# Exploring a minibinder against a helix-turn-helix protein

The target is a helix-turn-helix type 11 domain-containing protein from Flavobacteriaceae, possibly represented here by a single domain.

Target sequence: MVLRKYINRIEQLDQLIRLESTGNPEECAKKLNISKRSLYSLIDELKKDFKCPIIYSRHKRSYIYTKEGTISGFHFKSKYKIKSK

Starting binder sequence: SAMARYILERYGPFVDAVMETFGSPSKLLYFLPKAIRKGKDRSVIDSIMRKAADAAKAGDRKAYDAALAEMERLANQ

A model of the two together, with the target as the first chain:
Amino acid sequence: MVLRKYINRIEQLDQLIRLESTGNPEECAKKLNISKRSLYSLIDELKKDFKCPIIYSRHKRSYIYTKEGTISGFHFKSKYKIKSK
Amino acid sequence: SAMARYILERYGPFVDAVMETFGSPSKLLYFLPKAIRKGKDRSVIDSIMRKAADAAKAGDRKAYDAALAEMERLANQ
């Protein structure tokens, strides 16, 4: 089933990003067993459609989340509540 | 996640059809769970998913975009 492979890939990428251990784009794509082009497309989908706060950190040599959280139910779920005012 | 399992079981073949024809399912997968979580009528959600899959099987991008817009509207009500 194509959808199951897509879900598995998202879960793997989410874990690598949370652990700040994706490596650079080429290394990340290799870990996921996909092309670099497919990785860029997947990262873009996560950012634009699933609202994931992803940036690439040269210092950490990894994609990282800028807010603590994880992908659940096809969108990013932050672990922290927004400060109330 | 329970939502991912539910969508796999109920809508897996429909999403597979979309992925095989149009590639990324990410916009559909964003709005579909949102409509489900809001408790929208299941028969309406199923109808929209069937329209999306039928559009994919026909290679009809306009029909797919229309089904996607229907899901977005439902999810945002």
């Amino acid at each position: 089933m194509v959808l199951r492979k897509y879900i598995n890939r998202i879960e793997q990428l989410d874990q690598l990003i949370r652990l700040e251990s994706t490596g650079n784009p080429e290394e990340c794509a290799k870990k996921l067993n996909i092309s670099k082009r497919s990785l860029y497309s997947l990262i873009d989908e996560l950012k634009k459609d699933f609202k994931c706060p992803i940036i690439y950190s040269r210092h950490k040599r990894s994609y990282i989340y800028t807010k603590e959280g994880t992908i659940s139910g096809f969108h990013f779920k932050s672990k922290y509540k927004i400060k109330s005012k | 996640s329970a939502m991912a399992r539910y969508i796999l079981e109920r809508y897996g073949p429909f999403v597979d059809a979309v992925m095989e024809t149009f590639g990324s399912p990410s916009k559909l997968l964003y709005f579909l769970p949102k409509a489900i979580r809001k408790g929208k009528d299941r028969s309406v959600i199923d109808s929209i998913m069937r329209k999306a899959a039928d559009a994919a099987k026909a290679g009809d991008r306009k029909a797919y975009d229309a089904a996607l817009a229907e899901m977005e509207r439902l999810a945002n009500q």

Every structure and binding effect described here is a computational prediction, with no experimental measurement behind it.

## 1. Leu29Tyr

Leu29, in the binder's second helix, rests against the target's Tyr6, Phe50 and Phe74. What happens when tyrosine joins this aromatic cluster?

Leu29Tyr ranks far lower than the starting design, which remains the parent sequence. The complex can no longer be modelled reliably, so there are no new contacts to read. The rigid ring and its hydroxyl probably do not fit the space that leucine occupies.

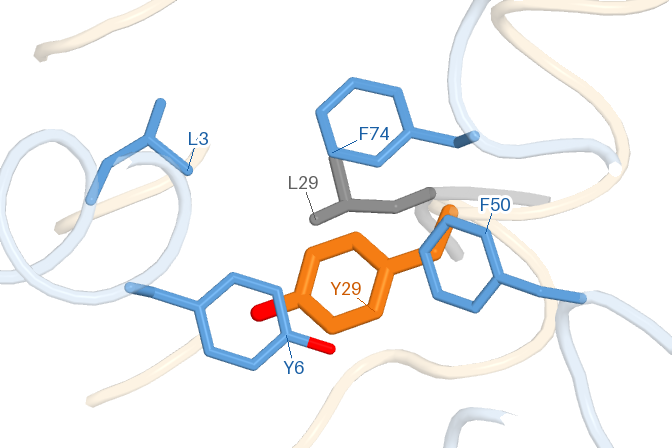
Leu29Tyr near target Tyr6, Phe50 and Phe74, with the old side chain in gray, the new one in orange and target residues in blue. Throughout, dashed lines are the polar contacts of just the one model drawn; the text goes by what most predictions agree on, which may be fewer bonds.

## 2. Ala4Met

In the binder's first helix, Ala4 touches the target's Ile7 and Phe74. How does the longer methionine fare here?

Ala4Met comes out ahead in the prediction and becomes the parent sequence. Met4 keeps both partners and also reaches target Glu11 and Gly73, while binder Ser1 gains a hydrogen bond to the Gly73 backbone. The flexible, nonpolar chain likely fills space that alanine leaves empty.

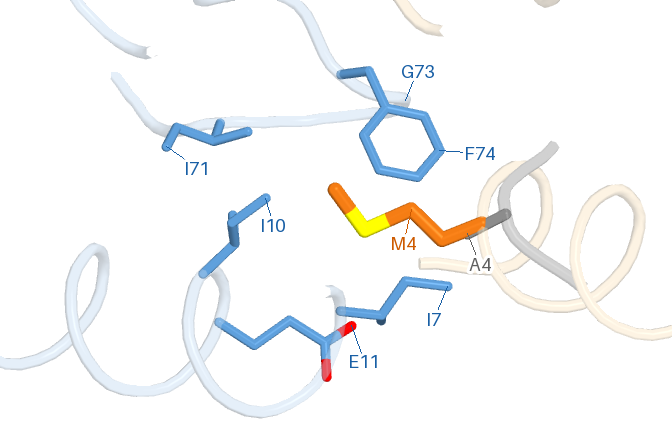
Ala4Met beside target Ile7, Glu11, Gly73 and Phe74.

## 3. Asp16Ile

Asp16, further along the first helix, hydrogen-bonds to the backbone of target Met1, Val2 and Leu3 and lies against Val2. Does isoleucine suit these hydrophobic neighbours?

The substitution is predicted to impair binding severely and is dropped. Ile16 touches only Leu3. Elsewhere, binder Ser1 loses its hydrogen bond, and Met4 and Leu8 part from target Ile7 and Arg4, respectively. What aspartate recognizes here seems to be mainly backbone, to which an isoleucine side chain cannot hydrogen-bond.

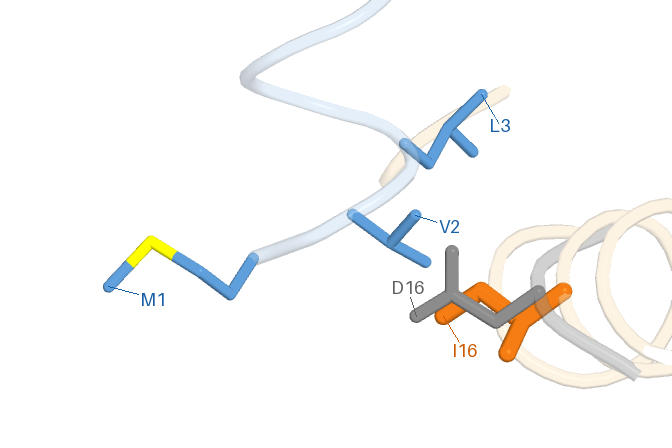
Asp16Ile next to target Met1, Val2 and Leu3.

## 4. Ala52Leu

Ala52 sits in the binder's third helix and has no lasting contact with the target. Does it matter if it becomes leucine?

Ala52Leu ranks about level with the parent sequence and is not kept. Leu52 also stays clear of the target. Binder Leu29 picks up a contact with target Leu3, but with no evident benefit.

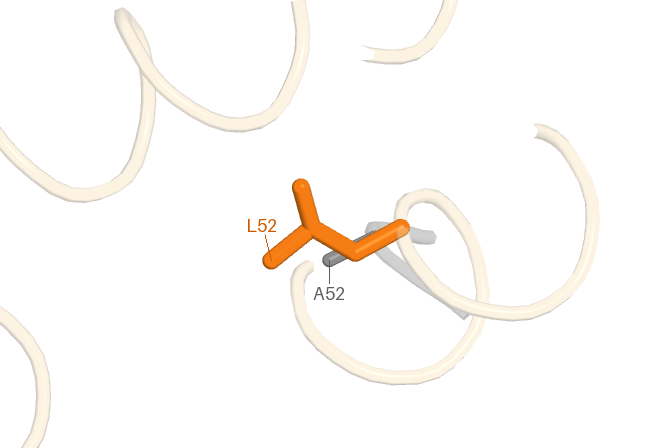
Ala52Leu, with no target residue near enough to draw.

## 5. Leu8Glu

Leu8, in the first helix, nestles against target Leu3, Arg4 and Ile7. What comes of putting a negative charge beside that arginine?

The ranking hardly moves, and the parent sequence stands. Glu8 touches Arg4 and forms a salt bridge with it, but gives up Leu3 and Ile7. The charge pairing plausibly offsets the lost hydrophobic contact.

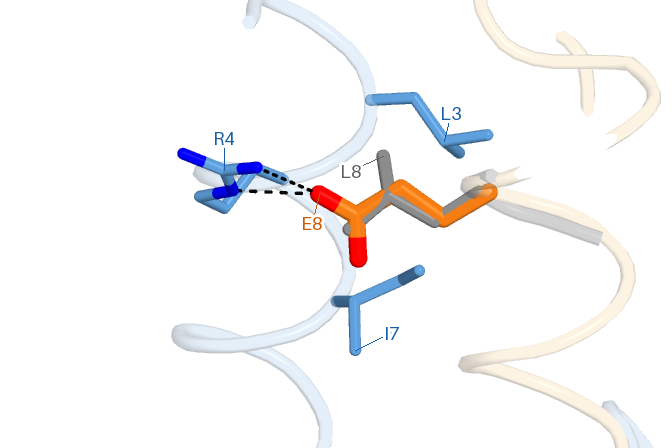
Leu8Glu among target Leu3, Arg4 and Ile7.

## 6. Tyr30Ile

From the second helix, Tyr30 spreads across target Asp49, Phe50, Lys51 and His75. Can isoleucine take its place?

Tyr30Ile scores far below the parent sequence and is discarded. Ile30 still meets Asp49 and Phe50 but not Lys51 or His75, and binder Ser26 loses touch with target Glu45. A short, branched side chain appears unable to cover the surface that the ring spans.

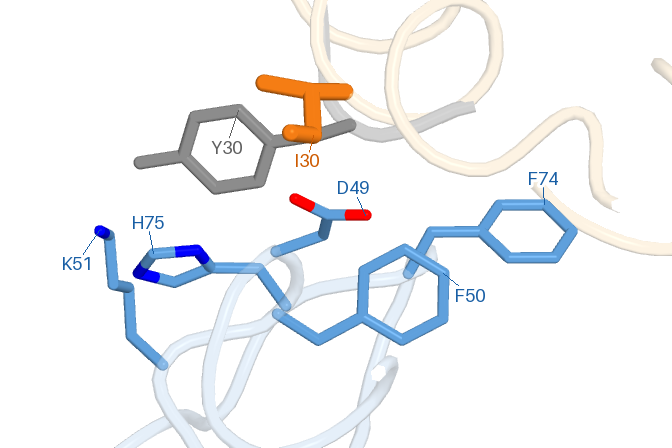
Tyr30Ile facing target Asp49, Phe50, Lys51 and His75.

## 7. Glu20Tyr

Late in the first helix, Glu20 only grazes target Val2. What difference does a tyrosine make?

Very little: Glu20Tyr ranks alongside the parent sequence and is not adopted. Tyr20 does settle against Val2, but this contact probably lies too near the edge of the interface to add much.

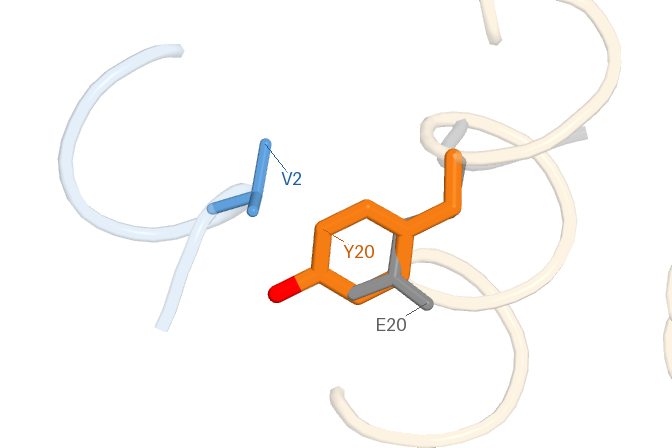
Glu20Tyr beside target Val2.

## 8. Pro25Met

Pro25, in the loop leading into the binder's second helix, leans on target Tyr6. How does the design respond to methionine here?

Pro25Met falls far behind in the prediction, so the parent sequence is unchanged. No dependable binding arrangement emerges. With no contacts to inspect, one can only suggest that the longer side chain crowds the place where the loop meets the target.

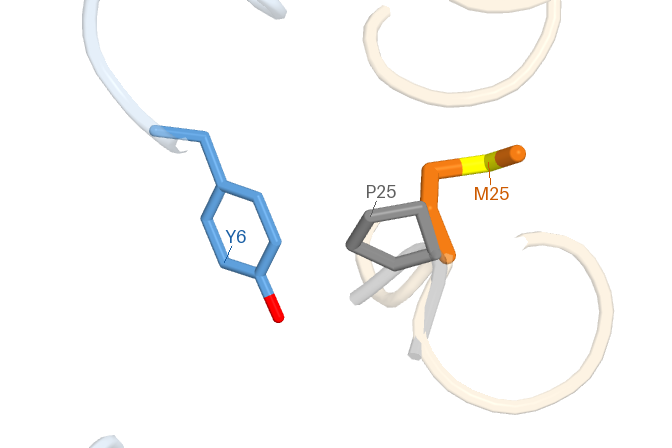
Pro25Met next to target Tyr6.

## 9. Phe31His

Although it belongs to the second helix, Phe31 makes no consistent contact with the target. Is the more polar histidine felt at the interface?

Predicted binding is essentially unchanged, and Phe31 stays. His31 does not engage the target either, which likely explains why either ring serves.

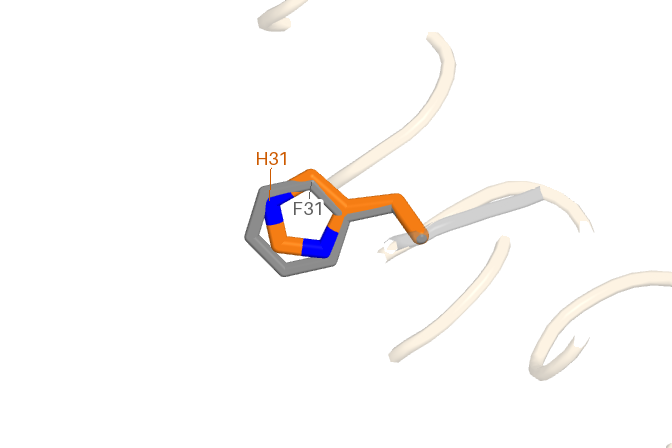
Phe31His, with no target residue in drawing range.

## 10. Leu8Trp

Binder Leu8 is still in place against target Leu3, Arg4 and Ile7. What does the much larger tryptophan do there?

Leu8Trp ranks worse than the parent sequence and is set aside. Trp8 retains Leu3 and Arg4 but loses Ile7. Glutamate also lost Ile7 without falling behind, so the likely difference is that the bulky ring fits awkwardly and brings no salt bridge in compensation.

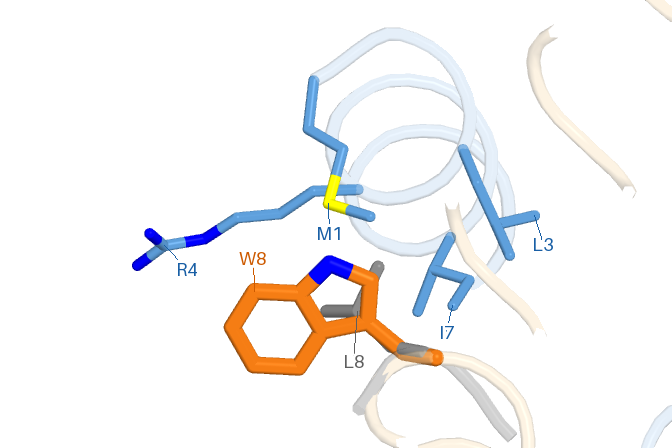
Leu8Trp near target Met1, Leu3, Arg4 and Ile7.

## 11. Pro25Gly

This step returns to the binder's loop, where Pro25 touches target Tyr6. What follows when glycine removes the side chain altogether?

Pro25Gly ranks higher and is carried forward, joining Met4 in the parent sequence. Gly25 has no persistent target contact, while binder Leu29 gains one with target Leu3. That same gain brought no benefit in step 4, so the contacts alone do not explain the result. Taken with Pro25Met, it suggests a tight spot where a small, flexible residue lets the second helix settle.

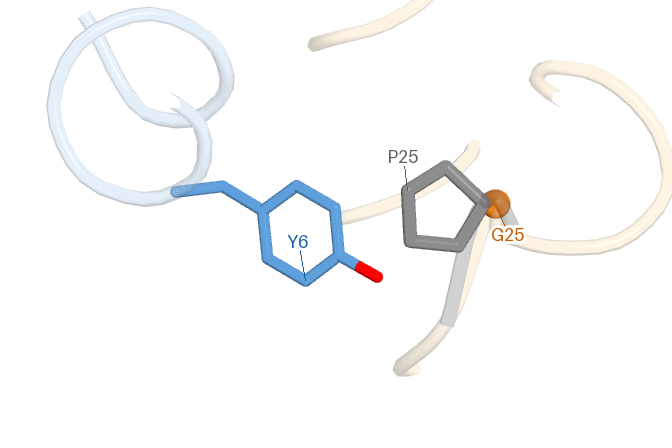
Pro25Gly next to target Tyr6.

## 12. Asp16Ile with Gly25 in place

In the new parent sequence, binder Asp16 touches target Met1 and Val2 and hydrogen-bonds to the backbone of Val2 and Leu3. Does the altered loop change the response to isoleucine?

Asp16Ile again ranks far lower and is rejected. This time the prediction yields no trustworthy placement of the binder. Such a large drop in both backgrounds supports the idea that aspartate's hydrogen bonds anchor the start of the target chain.

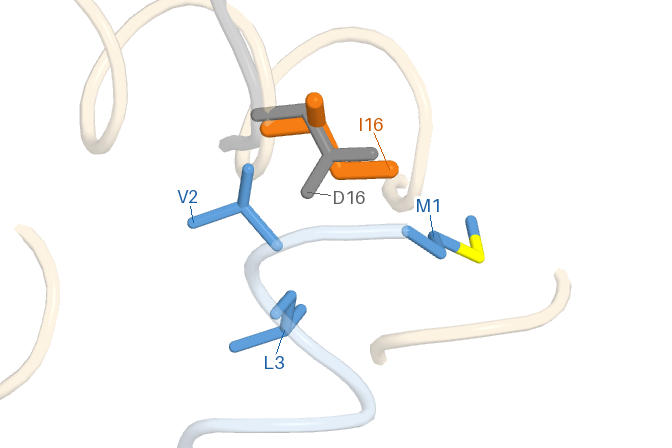
Asp16Ile near target Met1, Val2 and Leu3, with the variant laid onto the earlier design's pose.

## 13. Lys62Arg

Lys62, in the binder's fourth helix, has no regular partner on the target. What is the effect of exchanging it for arginine?

The variant comes out roughly even with the parent sequence, which is retained. Arg62 finds no partner either, and a swap that preserves charge away from the interface would be expected to matter little.

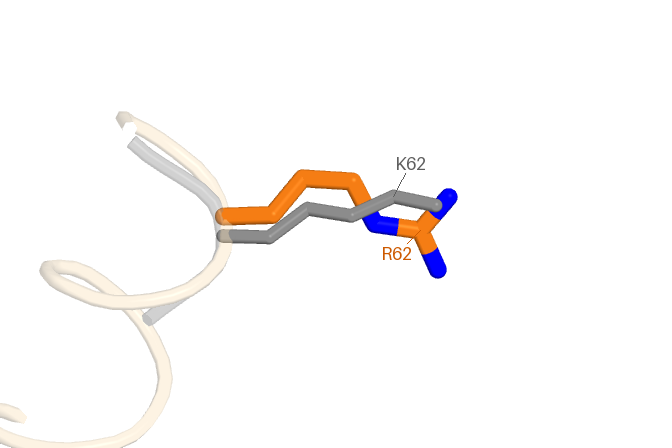
Lys62Arg, with no target residue close enough to show.

## 14. Lys27His

Near the start of the second helix, Lys27 forms a salt bridge with target Asp49. How does histidine compare?

Lys27His scores below the parent sequence and goes no further. His27 touches Asp49 and hydrogen-bonds to it, but the salt bridge is gone, as is the contact between binder Ser26 and target Glu45. Being shorter and mostly uncharged, histidine is probably a poorer match for this acidic patch.

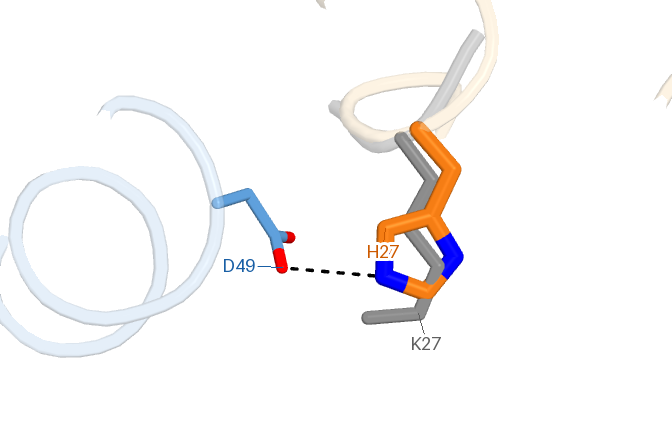
Lys27His opposite target Asp49.

## 15. Pro33Ser

Pro33 lies within the second helix, against target Phe74. What does serine change?

Pro33Ser is predicted to improve binding and enters the parent sequence. Ser33 still touches Phe74. Binder Arg37 gains a hydrogen bond to target His75, and Met4 picks up target Glu11, a contact also seen in step 2. Meanwhile, binder Leu29 leaves Phe50, and Lys27 trades its salt bridge with Asp49 for simple contact, so that bridge is not indispensable.

Proline lacks the backbone NH that a helix uses for hydrogen bonding. Replacing it may let this helix relax and bring Arg37 into reach of the target.

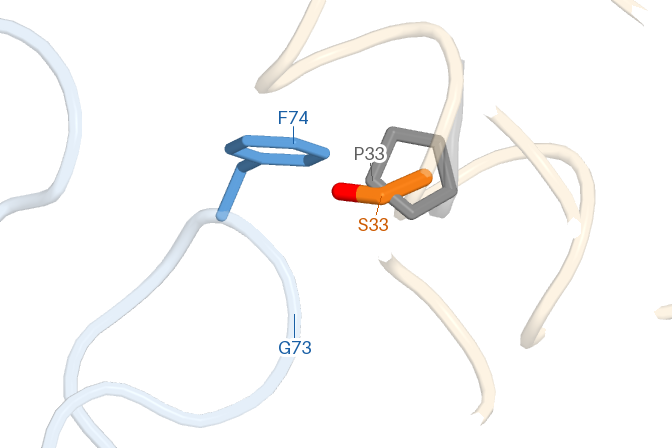
Pro33Ser beside target Gly73 and Phe74.

## 16. Val15Met

Val15, in the first helix, contacts target Leu3. How does a longer hydrophobic side chain perform?

Val15Met ranks neither clearly better nor clearly worse, so valine remains. Met15 touches the same Leu3 and nothing new, suggesting that the extra length finds little to do.

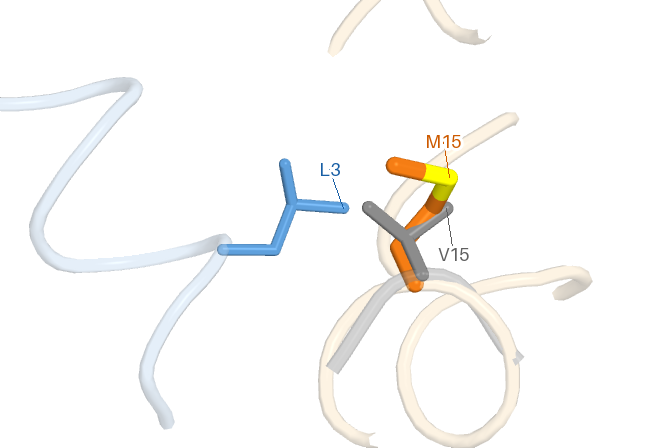
Val15Met against target Leu3.

## 17. Ile7Trp

The binder's own Ile7, in its first helix, sits against target Phe74. What if tryptophan meets that ring instead?

The prediction puts Ile7Trp behind the parent sequence, and it is not kept. Trp7 maintains the Phe74 contact, but binder Met4 loses target Glu11. The large ring may disturb neighbouring packing without gaining a partner of its own.

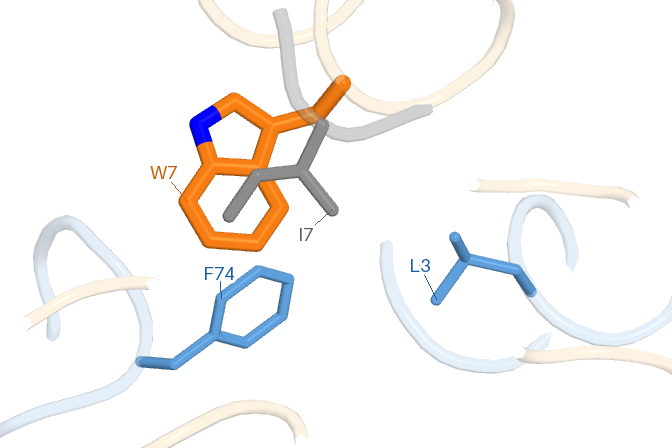
Ile7Trp near target Leu3 and Phe74.

## 18. Ser26His

Ser26 opens the second helix, touching target Glu45, Asp49 and Phe50 and hydrogen-bonding to Asp49. Can histidine do the same job?

Ser26His ranks lower, leaving the parent sequence as it is. His26 keeps all those interactions, and binder Lys27 regains its salt bridge with Asp49, but binder Ser24 loses its hydrogen bond to target Glu45. The larger side chain likely nudges the adjoining loop out of position.

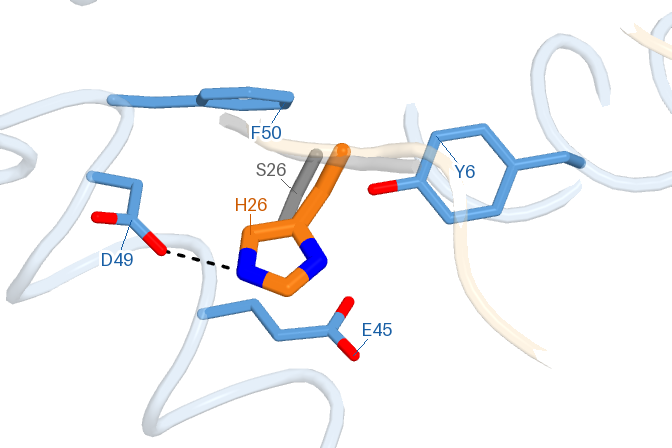
Ser26His among target Tyr6, Glu45, Asp49 and Phe50.

## 19. Ser26Glu

With binder Ser26 still hydrogen-bonded to target Asp49 and touching Glu45 and Phe50, how does glutamate fare in that spot?

Ser26Glu is predicted to impair binding greatly and is dropped. Glu26 touches the same residues, but lacks the hydrogen bond and places its negative charge close to Glu45 and Asp49. As with histidine, Ser24 loses its bond to Glu45 while Lys27 recovers its salt bridge. Charge repulsion on top of added bulk would explain the steeper fall.

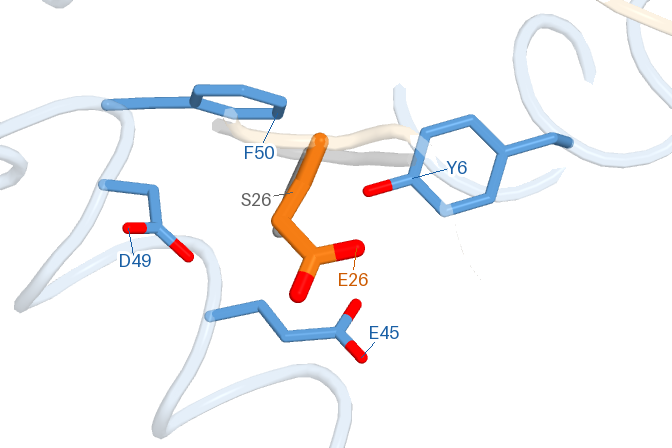
Ser26Glu among target Tyr6, Glu45, Asp49 and Phe50.

## What this target wants from a binder

The best design carries Ala4Met, Pro25Gly and Pro33Ser. It ranks far higher than the starting design, and its interface is predicted with confidence.

Final binder sequence: SAMMRYILERYGPFVDAVMETFGSGSKLLYFLSKAIRKGKDRSVIDSIMRKAADAAKAGDRKAYDAALAEMERLANQ

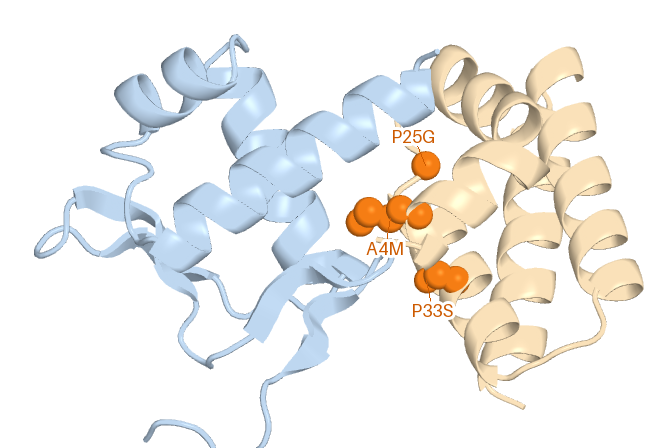
The whole final complex, with the target in pale blue, the binder in pale orange and side chains that differ from the start as orange spheres.

Along the binder's first helix, the predictions favor moderately sized nonpolar side chains: methionine at position 4, reaching target Ile7, Glu11 and Phe74, and isoleucine at 7 against Phe74. Position 8 accepts leucine, or glutamate paired with target Arg4, and position 15 accepts valine or methionine against Leu3. Aspartate at 16 appears crucial for holding the backbone of target Val2 and Leu3. Binder Met19 against Val2, Leu3 and Tyr6, and Arg5 paired with Glu11, also belong to the modelled interface, though neither was varied.

In the loop and second helix, the predictions favor glycine at 25, a small, uncharged hydrogen-bonding serine at 26, and lysine over histidine at 27, near the target's acidic Glu45 and Asp49. Leucine suits position 29 against target Leu3, Tyr6 and Phe74, while tyrosine at 30 spans Asp49, Phe50, Lys51 and His75. Serine is preferred to proline at 33, and comes with a hydrogen bond from binder Arg37 to His75.

The substitutions tried at binder positions 20, 31, 52 and 62 make little predicted difference. The predictions argue against added bulk at 7, 8, 25, 26 and 29, against negative charge at 26, and against giving up either the hydrogen bonds of Asp16 or the reach of Tyr30.